# Antibody Fv design against a Paenibacillus phosphopantetheine-binding protein

Target, the phosphopantetheine-binding protein from Paenibacillus: MVTDPRLPSLRQAVAELLGRSDLSQTLDENESLQSLGLDSVKLINLVIMIEKQYAVMFDDSELLNENFDTLNKIMAKIDEKAGARA

Starting Fv, numbered sequentially along each chain: VH: EVQLVESGGGLVQPGGSLRLSCAASGYTLSTYSMHWVRQAPGKGLEWVGYNFPQLGLTNYNEKFKGRFTISSDKSKNTAYLQMNSLRAEDTAVYYCSRAKPLFVLAYWGQGTLVTVSS VL: DIQMTQSPSSLSASVGDRVTITCRASQAINYRIAWYQQKPGKAPKLLIYSASILETGVPSRFSGSGSGTDFTLTISSLQPEDFATYYCQEGYNLTATFGQGTKVEIK

Here is the predicted structure of the unmutated complex.
Amino acid sequence: MVTDPRLPSLRQAVAELLGRSDLSQTLDENESLQSLGLDSVKLINLVIMIEKQYAVMFDDSELLNENFDTLNKIMAKIDEKAGARA
Amino acid sequence: EVQLVESGGGLVQPGGSLRLSCAASGYTLSTYSMHWVRQAPGKGLEWVGYNFPQLGLTNYNEKFKGRFTISSDKSKNTAYLQMNSLRAEDTAVYYCSRAKPLFVLAYWGQGTLVTVSS
Amino acid sequence: DIQMTQSPSSLSASVGDRVTITCRASQAINYRIAWYQQKPGKAPKLLIYSASILETGVPSRFSGSGSGTDFTLTISSLQPEDFATYYCQEGYNLTATFGQGTKVEIK
């Protein structure tokens, strides 16, 4: 199937933040992370992990739950920033 | 252009209280985190804490043990630092600073001096 | 809580010298470090963020390097206007802790 190669590491990051090791294998890319317990503190920590892993930087104004609420949205945000680094 | 202007500093006796203001212009205060940093005379920079209204977050340097409260008023585009139970060692210039990106203090006000003395 | 240890506390150097200031974090902070310059009576000025990204308008003689716990600010050719105190600051784990500062005096 068409599967983004970033999904395994993103699942692991979310699993660690939520304390849910089961999610490292099972987290659906369209599942709401807020519904799984991703609050504002965890959002900032997730952003920090993503910035390290993918060498990108997010502006404060982009830090909205709606922008990071699924793995697919996270991957889209990373793609935006990878194009903006030039 | 982003501008930050601190006010409310002055002379206060030990045990007293003081509220500092940081008037922001050139942007909407709620969309960026606002930090407070102080500097005692002849000493280094000391981070006090921040408020990030868009995410509903506030955090403090543990050193201030609830004596200081950081808040904001969106309608006035202004951040506040409430300081209670003031001590002589709280004498410092207090700066507000807006972050961009997260925890990078890119914009600074001129500072306001707080002197705690009997 | 993260502690930031700068060295040296002060230094004297001549115009044209290469100056290096180091900062060590008590735990890994990735690249989430910033460097500031402060002149007497003025607010701090951001020089470098994300360990190595130069802030707009900062002269290219300033550079930053490092990752993890060990970071360096370098001034490649010291100028008279670089007389100042320099601070590192971590931006990791929802805090913004400063190092104690390094005073650079020009002889």

All structures and binding changes here were predicted by computation, and none was measured.

## Step 1: heavy-chain P101R and light-chain Y92D

Heavy-chain P101R with light-chain Y92D was expected to strengthen the complex, and the variant became the current lead.

In CDR-H3, arginine lay against target M57, as proline had. In CDR-L3, aspartate only grazed target I48, like the tyrosine before it. The new contacts arose elsewhere: heavy-chain K100 formed a backbone-to-backbone hydrogen bond with target D60, and light-chain I53 reached target M57. Removing proline may have let CDR-H3 settle more closely, although neither swap was tested alone.

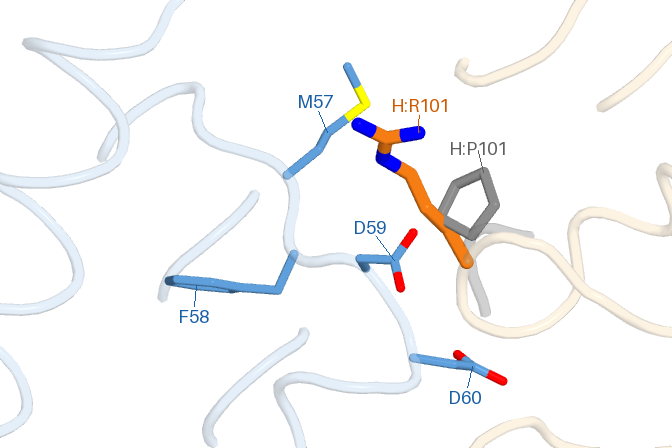
Heavy-chain P101R, with the old side chain in gray, the new one in orange, and target M57, F58, D59 and D60 in blue. Only one of the repeated predictions is pictured each time, with dashes for its possible hydrogen bonds; only those that persist from model to model count as bonds in the text.

## Step 2: heavy-chain L55H and light-chain D92Y

Following heavy-chain L55H and light-chain D92Y, the target was predicted to be bound less well than by the current lead.

Heavy-chain L55 in CDR-H2 had rested on target I44 and L63, with its backbone hydrogen-bonded to target S40. Histidine kept the packing and bonded to the L63 backbone, but lost the S40 bond. Nearby, heavy-chain Q54 lost its bond to the target D60 backbone. The restored light-chain tyrosine gained a hydrogen bond to target K52, which apparently did not make up for the disturbance around CDR-H2.

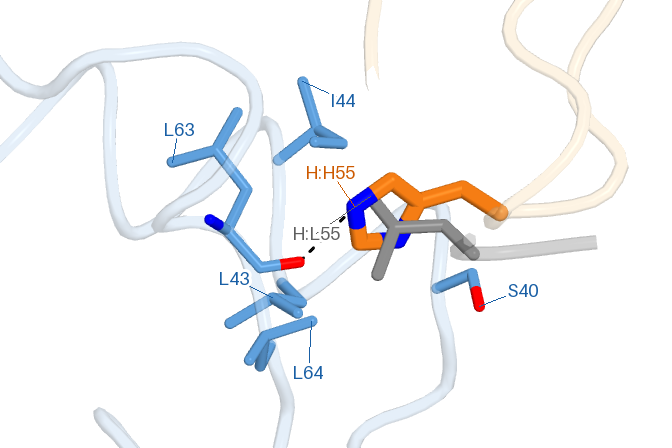
Heavy-chain L55H beside target S40, L43, I44, L63 and L64.

## Step 3: heavy-chain L55G and K100H

The heavy-chain L55G and K100H variant was modelled as binding less tightly than the current lead.

Glycine gave up leucine's hydrophobic contacts with target I44 and L63 and only brushed S40. Heavy-chain F52 picked up I44 but lost target D60. In CDR-H3, histidine preserved the backbone bond that lysine had made to D60, so the missing leucine was the likelier cause.

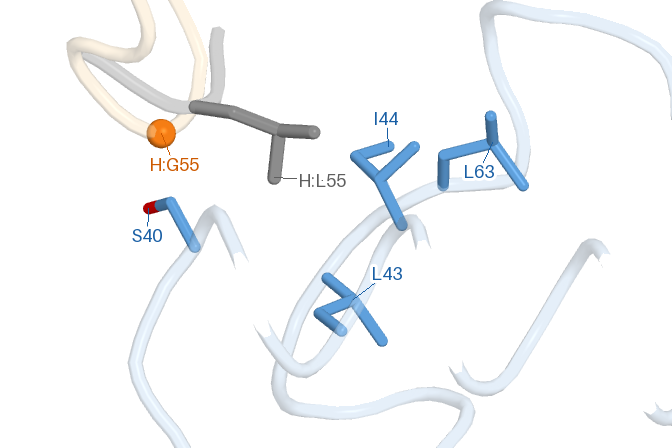
Heavy-chain L55G beside target S40, L43, I44 and L63.

## Step 4: heavy-chain F52Y and light-chain N30Y

Against the current lead, heavy-chain F52Y with light-chain N30Y lost on predicted affinity.

The CDR-H2 tyrosine kept phenylalanine's packing on target D60 and L63 and added a hydrogen bond to the D60 backbone. However, heavy-chain Q54 lost its own bond to that backbone, and heavy-chain T31 lost its bond to target S61. In CDR-L1, tyrosine still touched target K52 but lacked asparagine's hydrogen bond. The added bond may have cost more in existing ones than it supplied.

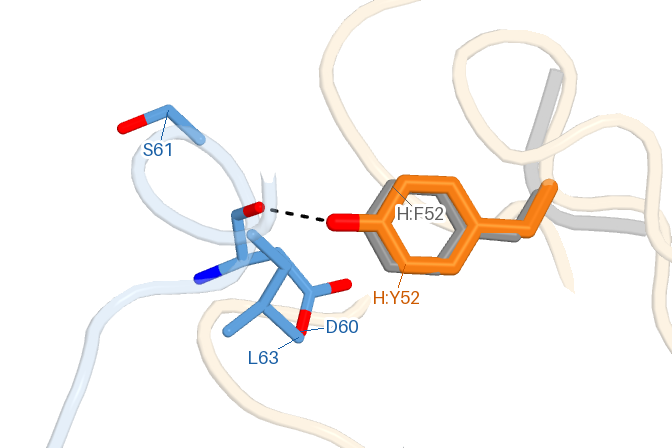
Heavy-chain F52Y beside target D60, S61 and L63.

## Step 5: light-chain I29D

Computed binding after light-chain I29D was stronger, and the swap was carried into the current lead.

This CDR-L1 isoleucine had made no lasting contact with the target, and aspartate only skimmed target K52. Heavy-chain L102 lost its contact with target L63, and light-chain Y31 stopped packing against target E51. The contacts did not explain the gain, though attraction to the positive K52 or a change in loop shape could have contributed.

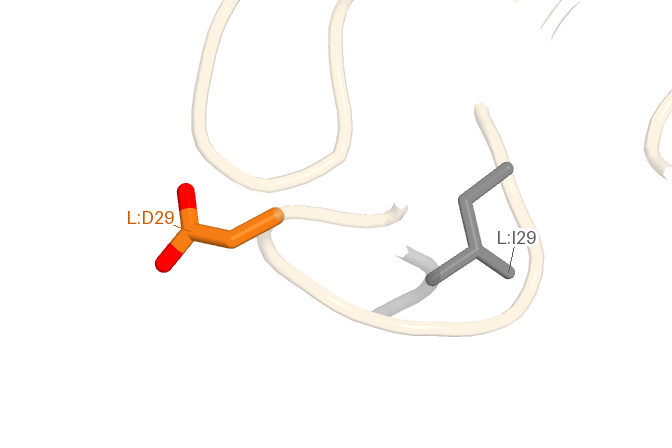
Light-chain I29D, with the old binder laid onto the new pose and no target residue near enough to be drawn.

## Step 6: heavy-chain T31N and light-chain R32F

Heavy-chain T31N with light-chain R32F versus the current lead was roughly a tie in predicted binding, so neither swap was kept.

The CDR-H1 asparagine retained threonine's backbone bond to target S61. In CDR-L1, phenylalanine covered target I48 as arginine had, but could not form its salt bridge with target E51. Heavy-chain R101 took over that pairing, which perhaps offset the loss.

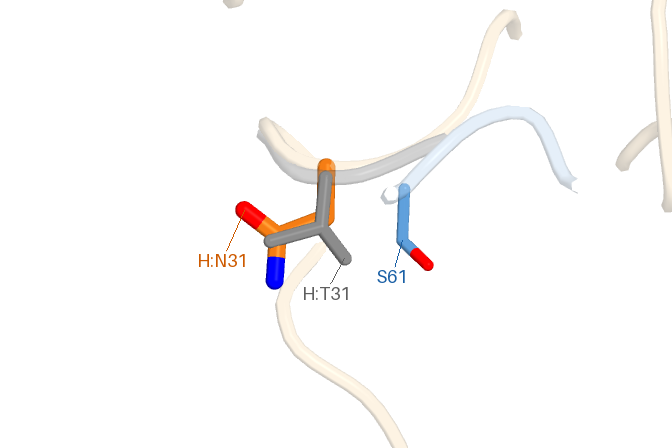
Heavy-chain T31N beside target S61.

## Step 7: light-chain G91A and L94F

Light-chain G91A with L94F was expected to tighten the complex, and both swaps joined the current lead.

Both positions lay in CDR-L3. Neither glycine nor alanine at 91 made sustained contact with the target. At 94, phenylalanine kept leucine's contacts with target V41 and I44 and extended to N45. A broader hydrophobic side chain plausibly covered this helix face better, though alanine might also have helped by stiffening the loop.

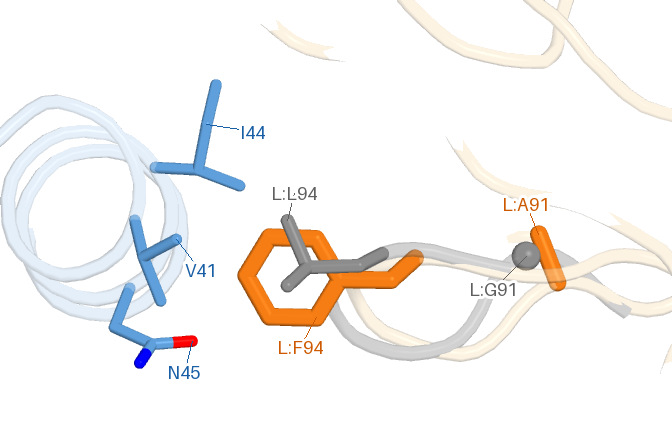
Light-chain L94F and G91A, shown with target V41, I44 and N45.

## Step 8: heavy-chain L55Q and light-chain N93Q

Following heavy-chain L55Q and light-chain N93Q, the target was predicted to be bound far less well than by the current lead.

In CDR-L3, glutamine reproduced asparagine's hydrogen bond to target N45 and its packing on I48. Heavy-chain Q55 kept the backbone bond to target S40 and added bonds to S40 and the L63 backbone, but no longer covered I44. Its neighbor, heavy-chain Q54, lost its bonds to the target D60 and L63 backbones. A polar side chain at 55 seemed to sacrifice hydrophobic cover while competing with that neighbor.

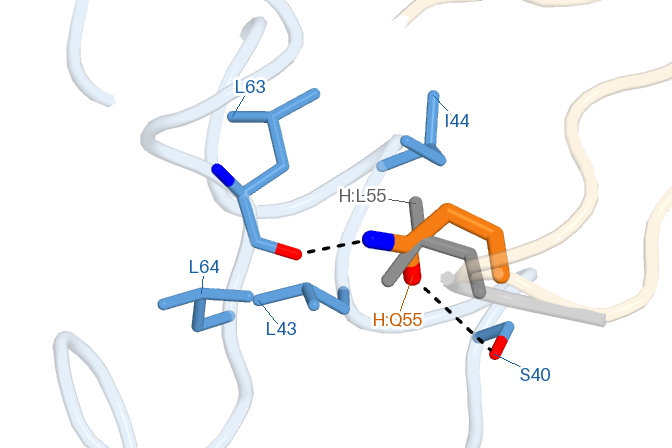
Heavy-chain L55Q beside target S40, L43, I44, L63 and L64.

## Step 9: heavy-chain L102Q

The heavy-chain L102Q variant was modelled as binding about as well as the current lead and was not kept.

Glutamine preserved this CDR-H3 position's backbone hydrogen bond to target D60 and leaned on target L63, whereas leucine had leaned on I44. The tie suggested some latitude in the side chain as long as the backbone stayed anchored.

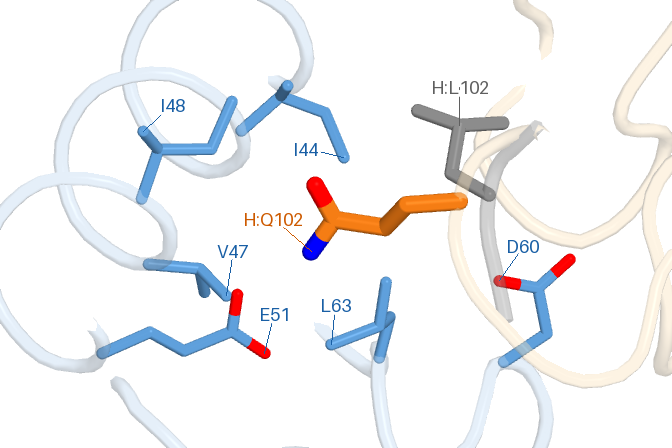
Heavy-chain L102Q beside target I44, V47, I48, E51, D60 and L63.

## Step 10: heavy-chain L57F and light-chain F94L

Against the current lead, heavy-chain L57F with light-chain F94L fell behind on predicted affinity.

In CDR-H2, leucine had touched only target S40, while phenylalanine also spread over V41 and I44. The restored light-chain leucine held I44 but let go of V41 and N45. In effect, the aromatic ring on this patch had moved from the light chain to the heavy chain, and the result suggested it was better placed in CDR-L3.

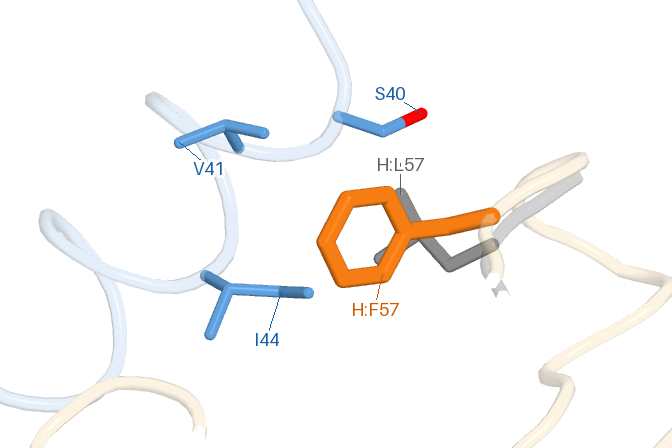
Heavy-chain L57F beside target S40, V41 and I44.

## Step 11: heavy-chain T31G and light-chain R32G

Computed binding after heavy-chain T31G and light-chain R32G was much weaker than the current lead's.

Heavy-chain G31 kept the backbone bond to target S61. Light-chain G32 lost arginine's packing on target I48, although light-chain Y31 picked up a contact there. Since phenylalanine had been tolerated in step 6, bulk at light-chain 32 probably mattered more than charge. The glycines could also have loosened their loops.

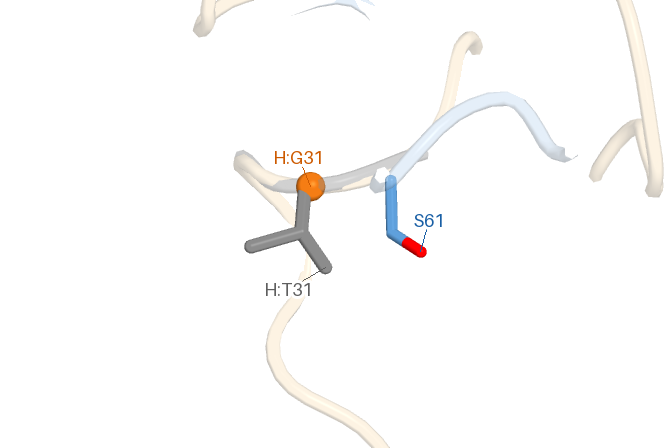
Heavy-chain T31G beside target S61.

## Step 12: heavy-chain Y32S and light-chain F94Y

For heavy-chain Y32S with light-chain F94Y versus the current lead, the predicted binding advantage went to the lead.

Heavy-chain Y32 in CDR-H1 had hydrogen-bonded to target D59 and lain across D59, D60 and S61. The much smaller serine scarcely reached D60. Light-chain Y94 hydrogen-bonded to target N45 but lost phenylalanine's packing on V41, I44 and N45. Both swaps reduced close contact, so either could have been responsible.

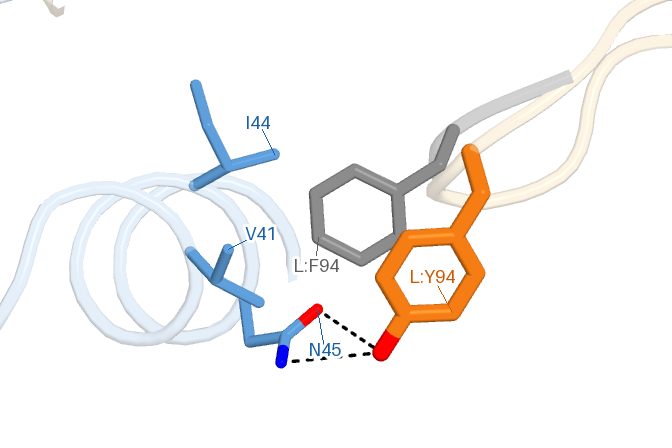
Light-chain F94Y beside target V41, I44 and N45.

## Step 13: heavy-chain K100F and R101H

Heavy-chain K100F with R101H was expected to leave the complex about as stable as before, and the current lead stood.

Heavy-chain F100 kept the backbone bond to target D60 and added packing on M57 and D59. In the lead, heavy-chain R101 lay against target M57 and F58 and hydrogen-bonded to their backbones. Histidine kept that packing and the F58 bond, trading the M57 bond for one to target E51. With heavy-chain Q54 losing its D60 bond and light-chain I53 losing M57, gains and losses appeared to cancel.

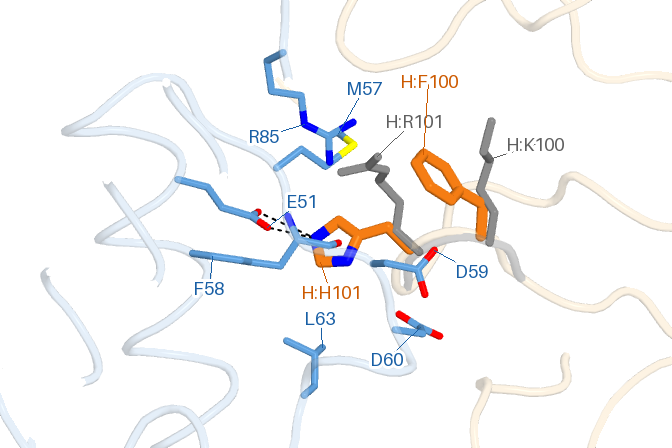
Heavy-chain R101H and K100F beside target E51, M57, F58, D59, D60, L63 and R85.

## Step 14: heavy-chain L55S and light-chain Y31R

Following heavy-chain L55S and light-chain Y31R, the target was predicted to be bound far more weakly than by the current lead.

The swaps removed the leucine covering target I44 and L63 and the CDR-L1 tyrosine that hydrogen-bonded to target E51. The variant could not be placed reliably on the target, so its contacts offered no explanation. The outcome did match the earlier replacements of heavy-chain L55.

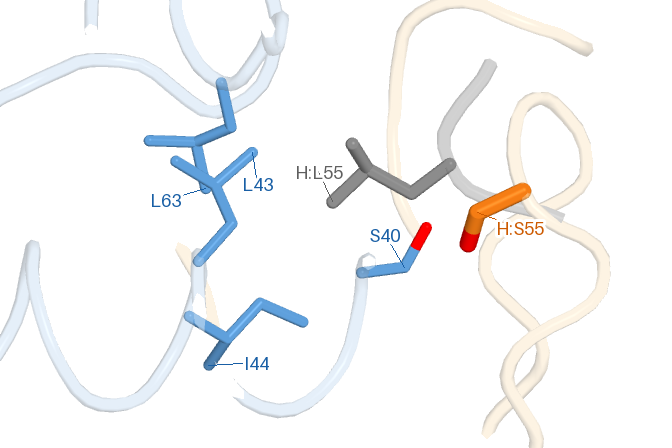
Heavy-chain L55S, shown with target S40, L43, I44 and L63.

## Step 15: heavy-chain Y32E and light-chain F94Y

The heavy-chain Y32E and light-chain F94Y variant was modelled as binding much less tightly than the current lead.

Light-chain Y94 again traded packing for a hydrogen bond to target N45. Heavy-chain E32 touched only target D60, losing tyrosine's hold on D59 and S61, while heavy-chain R101 gained a salt bridge to D59. The drop exceeded that of step 12, which differed only in having serine here, so repulsion between glutamate and the target's acidic D59 and D60 was a likely cause.

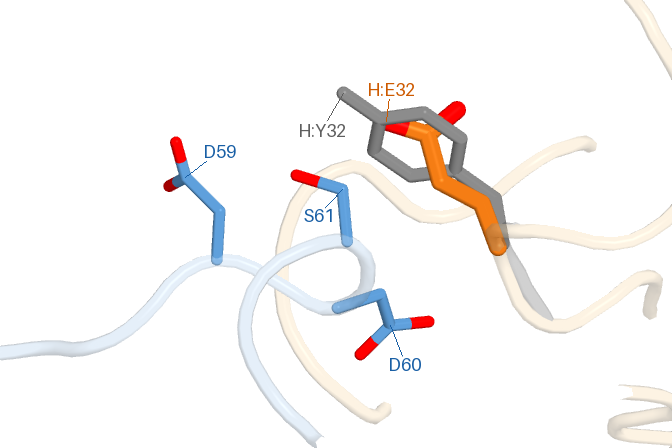
Heavy-chain Y32E beside target D59, D60 and S61.

## The final design

The best design came from step 7 and carried heavy-chain P101R with light-chain I29D, G91A, Y92D and L94F. It had a confidently modelled interface and was predicted to bind far better than the starting Fv.

Final sequence: VH: EVQLVESGGGLVQPGGSLRLSCAASGYTLSTYSMHWVRQAPGKGLEWVGYNFPQLGLTNYNEKFKGRFTISSDKSKNTAYLQMNSLRAEDTAVYYCSRAKRLFVLAYWGQGTLVTVSS VL: DIQMTQSPSSLSASVGDRVTITCRASQADNYRIAWYQQKPGKAPKLLIYSASILETGVPSRFSGSGSGTDFTLTISSLQPEDFATYYCQEADNFTATFGQGTKVEIK

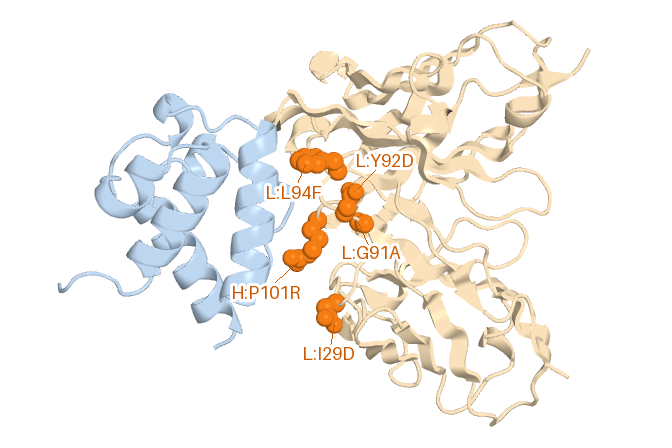
The whole final complex, with the target in pale blue, the binder in pale orange and the side chains that differ from the start as orange spheres.

## What the predictions favored

Most swaps were paired, so these preferences were largely inferred. On the target's hydrophobic surface, the predictions favored leucine at heavy-chain 55 over I44 and L63, phenylalanine at light-chain 94 over V41, I44 and N45, and a large side chain at light-chain 32 against I48.

Along the target's M57 to S61 stretch, they favored tyrosine at heavy-chain 32 and arginine or histidine at heavy-chain 101. Target D60 was held by hydrogen bonds from heavy-chain S33 and Q54 and from the backbone at heavy-chain 100 and 102, where the side chains had some freedom. At the edge, aspartate was preferred to isoleucine at light-chain 29.

The changes to avoid were polar or tiny residues at heavy-chain 55, glycine at light-chain 32, tyrosine at light-chain 94, and a small or especially an acidic residue at heavy-chain 32. New hydrogen bonds brought no predicted gain when they came at the cost of existing bonds or hydrophobic packing.